Researcher: The target is integration host factor subunit beta from Candidatus Firestonebacteria.

Target sequence: MVRSDIVKKVAKETGLSAKDTEKIVDIILESVVDYVQKGNKLELRGFGTFMVKQRAGRIARNLKTNEDLPLPSRKVIYFKAGKELKNIRKEEK

Starting binder: DEDEGLDTESFHEAVSITSNRVLDFVRELKISAGESGEPSALMKRRVRRAVRNALKMIIKSFAKAHQ

Modeller: Every structure and effect on binding here is a computed prediction, presumably a reasonable guess, but not a measurement.

Researcher: What does the first round, D3N/H12S/F25Y/N53H, do to the binder?

Modeller: The modelled interface is essentially unchanged, so the starting binder remains the template. In helix 1, Tyr25 keeps phenylalanine's packing and adds a hydrogen bond to target Asp20. In helix 2, His53 preserves the hydrogen bond to target Glu13. Binder positions 3 and 12 make no lasting contact.

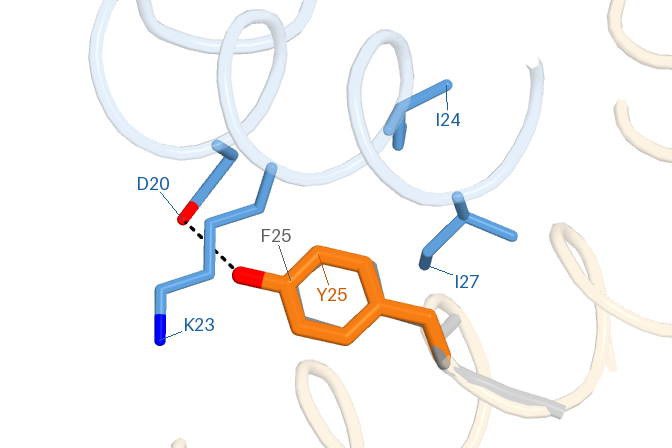
F25Y beside target Asp20, Lys23, Ile24 and Ile27, with the old side chain gray, the new orange and the target's residues blue. Each close-up shows one of several predicted models, with close polar atoms joined by dashes; the text counts only contacts that most of the models share.

Researcher: And E13F/R49I/K56R/A63M?

Modeller: A predicted loss. Binder Phe13 cannot form glutamate's hydrogen bond to target Tyr35, Arg56 leaves target Leu44, and Asn53 loses its hydrogen bond to target Glu13. These losses may outweigh the new packing of Ile49 against target Glu13 and Met63 against target Leu44.

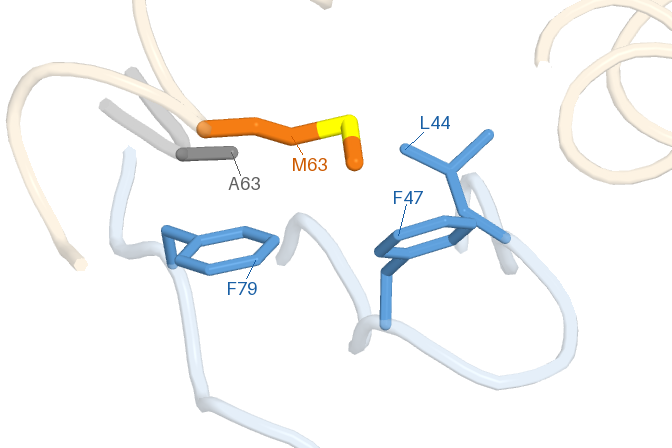
A63M with target Leu44, Phe47 and Phe79.

Researcher: How does A14K/A50P/N53Q/A63V fare?

Modeller: The modelled interface deteriorates sharply, and the binder cannot be placed reliably. The template's Ala50 sits against target Val10 and makes a backbone hydrogen bond to target Glu13. Proline could distort helix 2 there, though the other edits may contribute.

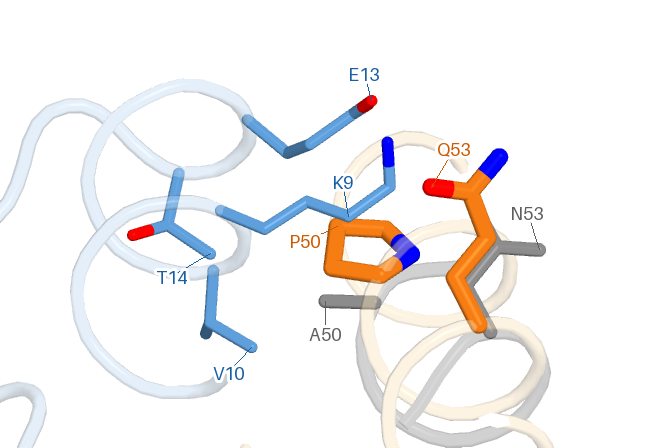
A50P/N53Q near target Lys9, Val10, Glu13 and Thr14.

Researcher: What about G5E/E13N/T18I/K44R?

Modeller: The modelled interface improves, and this becomes the template. Ile18 gives up threonine's hydrogen bond to target Ser31 but extends its packing from target Ile28 and Ser31 to Val32, plausibly suiting this largely nonpolar patch. Asn13 still hydrogen-bonds to target Tyr35, while binder Glu5 and Arg44 make little or no contact. No edit can take sole credit.

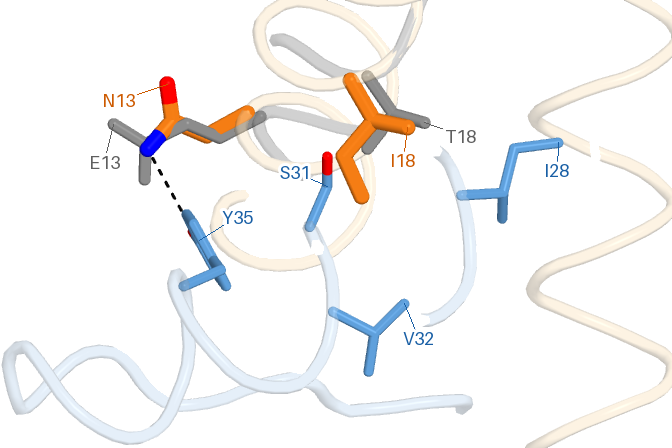
T18I/E13N with target Ile28, Ser31, Val32 and Tyr35.

Researcher: On that template, what comes of A50V/M57F/I59W/H66E?

Modeller: A large predicted loss. Trp59 reaches more of the target than isoleucine, including Phe47 and Gly48, but binder Lys56 and Lys60 lose target Leu44. Phe57 also drops target Asp5, and Glu66 drops target Ala81. The larger rings may keep helix 2 from seating properly.

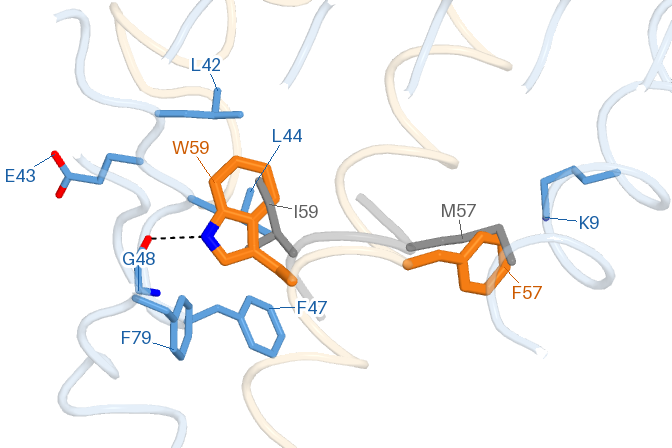
I59W/M57F near target Lys9, Leu42, Leu44, Phe47 and Phe79.

Researcher: What happens with I18L/F25R/R49E/H66F?

Modeller: The modelled interface deteriorates markedly, and the binder shifts. Arg25 forms a salt bridge with target Glu30 but abandons target Asp20, Lys23 and Ile24. Leu18 loses target Ile28, and Glu49 leaves target Glu13, perhaps through charge repulsion. The salt bridge apparently cannot make up for the lost packing.

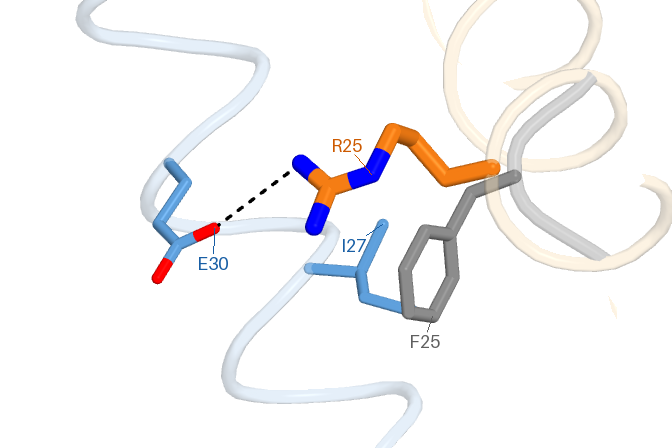
F25R with target Ile27 and Glu30, the old binder overlaid on the new pose.

Researcher: And E4D/S10D/F11L/N53D?

Modeller: This round brings a predicted loss. Asp10 loses serine's hydrogen bonds to target Tyr35 and Lys41 and sits near target Glu43. Asp53 gains a salt bridge to target Lys9 but stops hydrogen-bonding to nearby target Glu13. Both put acid beside acid, which is probably unfavorable.

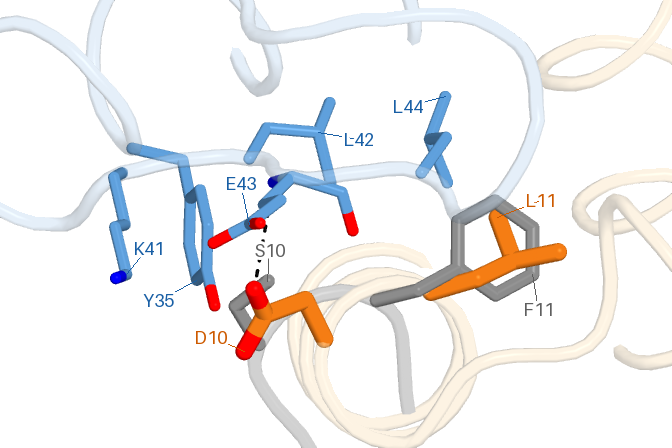
S10D/F11L beside target Tyr35, Lys41, Leu42 and Glu43.

Researcher: Where does R21D/R49E/K56P/I59M lead?

Modeller: The modelled interface deteriorates. Met59 picks up target Glu43 but loses target Phe79, as does binder Phe62, and Glu49 only grazes target Glu13. Pro56 still meets target Leu44, but lacks the backbone amide hydrogen a helix uses and may unsettle its neighbors.

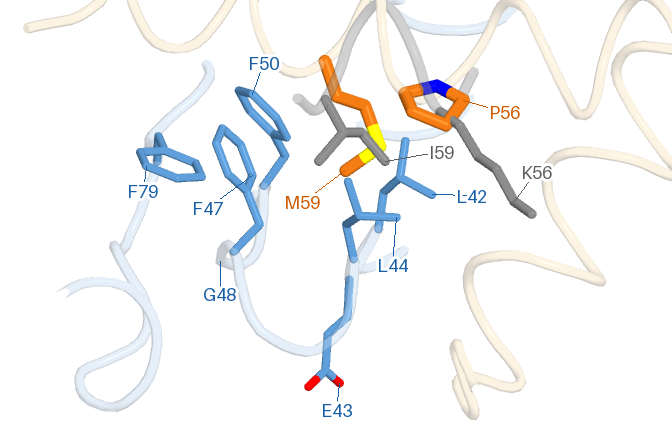
I59M/K56P with target Leu42, Leu44, Phe50 and Phe79.

Researcher: What is the result of L6E/F25M/L55W/A63K?

Modeller: A large predicted loss, with no dependable placement. In the template, loop residue Leu6 covers target Leu44, and Ala63 faces target Phe47 and Phe79. Putting charges against these nonpolar surfaces could be costly, as could removing the binder's ring at 25.

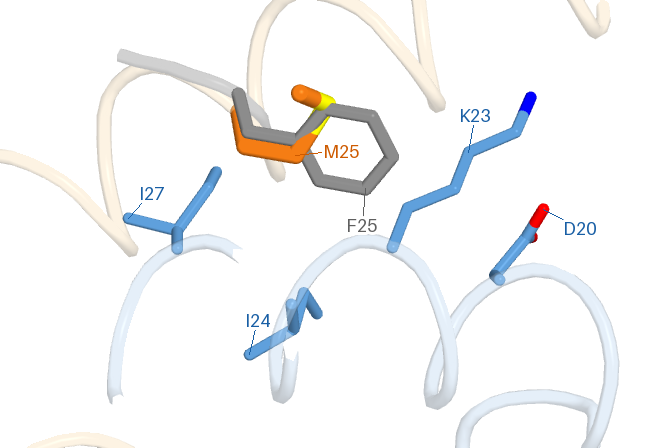
F25M near target Asp20, Lys23, Ile24 and Ile27.

Researcher: How about R46L/K56E/S61I/F62V?

Modeller: The predicted loss is severe, and the new contacts are uncertain. The template's Phe62 lies against target Phe50 and Phe79, which valine may be too short to reach. Valine and isoleucine also branch near the backbone, which helices tend to disfavor.

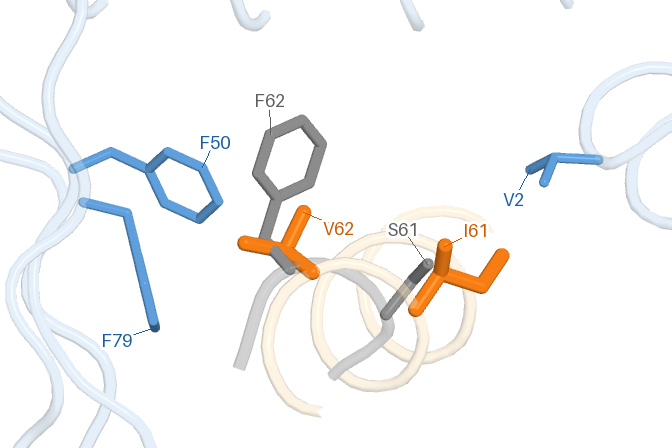
F62V/S61I with target Val2, Phe50 and Phe79.

Researcher: And V22R/L55F/I58V/A63M?

Modeller: The modelled interface deteriorates greatly, leaving no trustworthy arrangement. Arg22 puts a charge where valine meets target Ile24, and Val58 shortens a side chain nestled among target Ile6, Leu29 and Phe50. Either might disrupt the hydrophobic core of the interface.

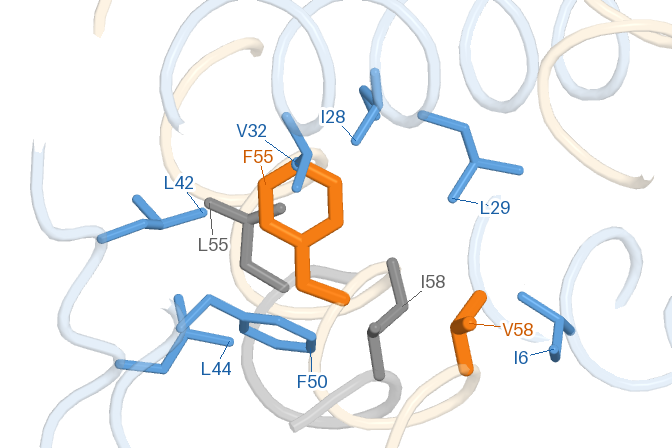
I58V/L55F among target Ile6, Leu29, Val32, Leu42 and Phe50.

Researcher: What does R21L/F25I/K60I/F62L give?

Modeller: A heavy predicted loss, with the binder's position unresolved. Leucine cannot reproduce the hydrogen bond from Arg21 to target Ser31. The binder also gives up the rings facing target Ile24 and Phe79, and aliphatic replacements may cover those patches poorly.

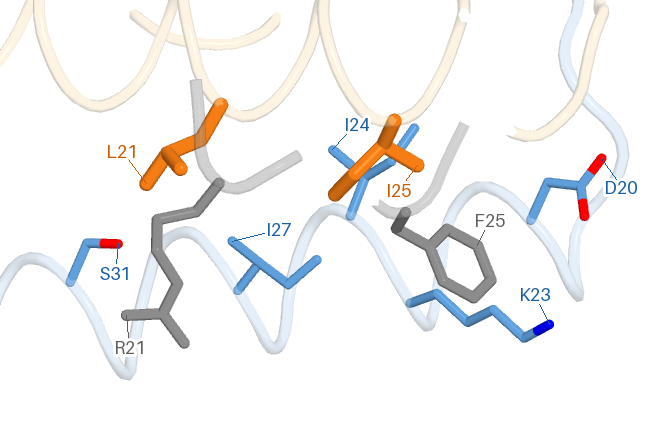
R21L/F25I beside target Ile24, Ile27 and Ser31.

Researcher: How does D7E/F62Y/K64L fare?

Modeller: It gives a predicted gain and becomes the template. Tyr62 retains the packing against target Phe50 and Phe79, Glu7 just brushes target Leu44, and Leu64 makes no lasting contact. In the binder's loop, Leu6 gains target Phe47 and Thr8 gains target Arg45. That may help, but the edited residues' own contacts explain little.

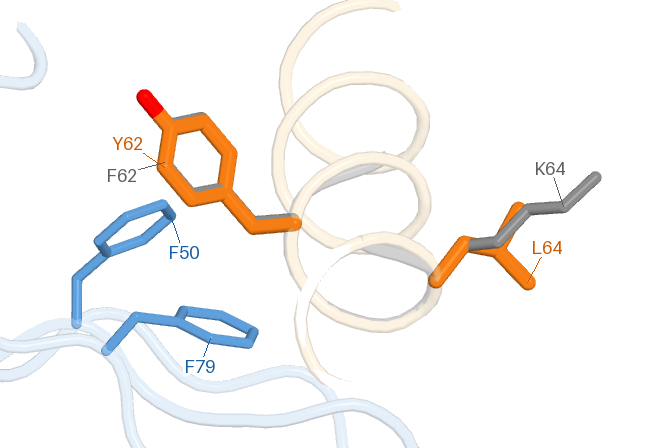
F62Y/K64L with target Phe50 and Phe79.

Researcher: What about L6Q/R21Q/R49N/A63I?

Modeller: The modelled interface deteriorates steeply. Replacing binder Arg21 and Arg49 removes salt bridges to target Asp34 and Glu13, respectively. Gln6 keeps the backbone hydrogen bond with target Arg45 but sets a polar side chain against target Leu44 and Phe47. These changes likely outweigh Ile63 reaching target Leu85.

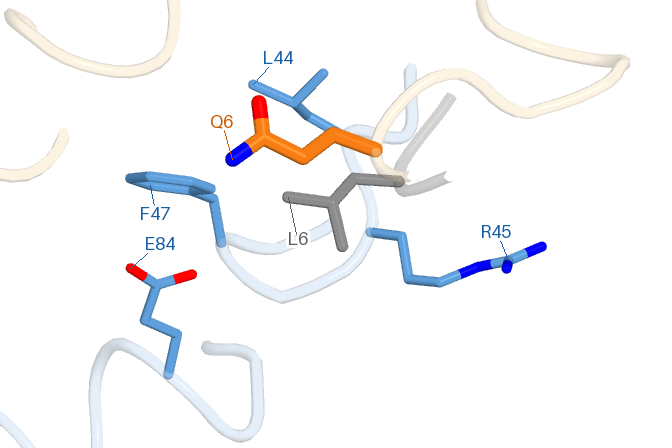
L6Q near target Leu44, Arg45 and Phe47.

Researcher: And E4R/E9P/I17V/A63H?

Modeller: The modelled interface improves, making this the template. His63 trades alanine's contact with target Phe79 for a hydrogen bond to the backbone of target Phe47, and binder Ile59 now also touches that phenylalanine. Val17 stays on target Tyr35, while binder Arg4 and Pro9 have no steady partners. The hydrogen bond is a plausible contributor, though its effect is not isolated.

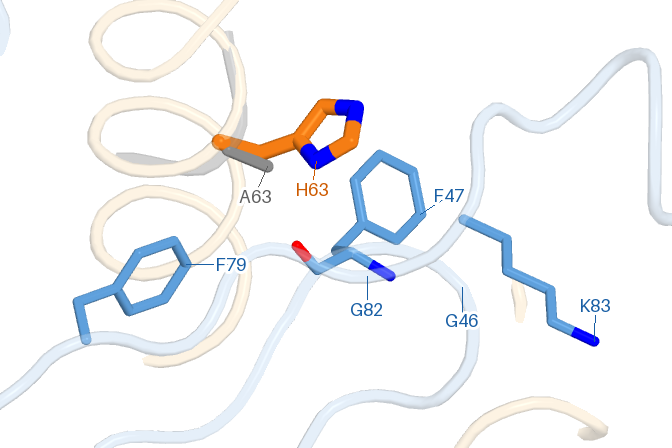
A63H beside target Gly46, Phe47 and Phe79.

Researcher: What comes of F25W/A54I/I59Y?

Modeller: A large predicted loss, without a reliable pose. Each edit enlarges a residue already in contact: in the template, Phe25 meets target Ile24, Ala54 meets target Ile28, and Ile59 lies on the target's hydrophobic strands. Overcrowding is a reasonable guess.

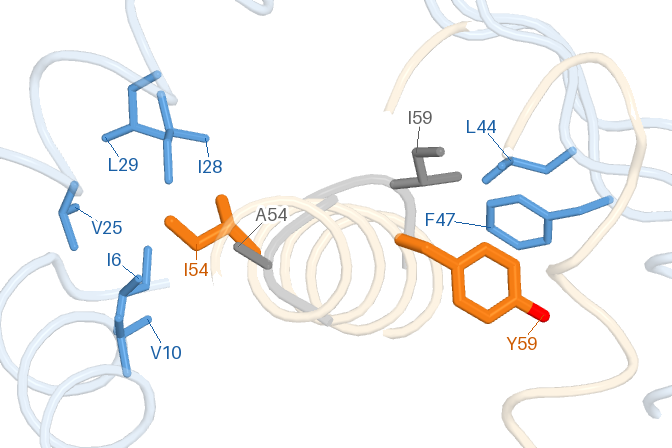
I59Y/A54I among target Ile28, Leu29, Leu44 and Phe47.

Researcher: What happens with R46M/A50K/Y62F/Q67R?

Modeller: The modelled interface deteriorates drastically, and no placement is convincing. Lysine may not fit where Ala50 meets target Val10 and Glu13. Binder Phe62 is accommodated in earlier templates, so that reversal alone seems an unlikely cause.

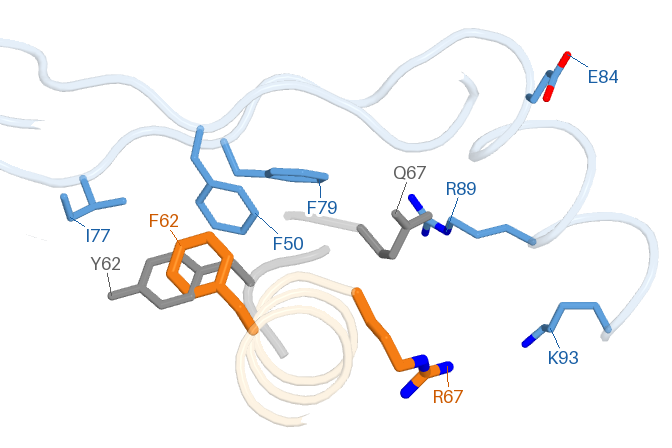
Y62F/Q67R near target Phe50, Phe79 and Glu84.

Researcher: Which design is best overall?

Modeller: The template carrying G5E/E13N/T18I/K44R, D7E/F62Y/K64L and E4R/E9P/I17V/A63H. It shows a large predicted gain over the start, with a confidently modelled interface.

Final binder: DEDRELETPSFHNAVSVISNRVLDFVRELKISAGESGEPSALMRRRVRRAVRNALKMIIKSYHLAHQ

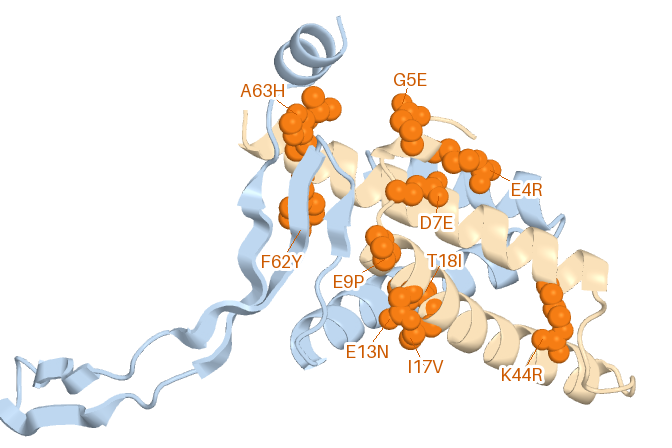
The final complex, with the target pale blue, the binder pale orange and side chains that differ from the start as orange spheres.

Researcher: So what does this target want from a binder?

Modeller: The predictions favor two helices with a closely fitted hydrophobic face, although grouped edits make each preference an inference. On helix 1, that means Ile18 against target Ile28 and Val32, Val22 against target Ile24, and phenylalanine or tyrosine at 25. On helix 2, it means small residues at 50 and 54, isoleucines at 58 and 59, and an aromatic ring at 62 for target Phe50 and Phe79. The binder's loop adds nonpolar Leu6 over target Leu44.

Around that core, they favor matched polar partners: binder Arg21 and Arg49 for target Asp34 and Glu13, and hydrogen bonds from binder Asn13, Asn53 and His63 to target Tyr35, Glu13 and the Phe47 backbone, respectively. They disfavor acids beside target Glu13 or Glu43, charges on the hydrophobic patches, proline within helix 2, and extra bulk at binder positions 50, 54 and 59.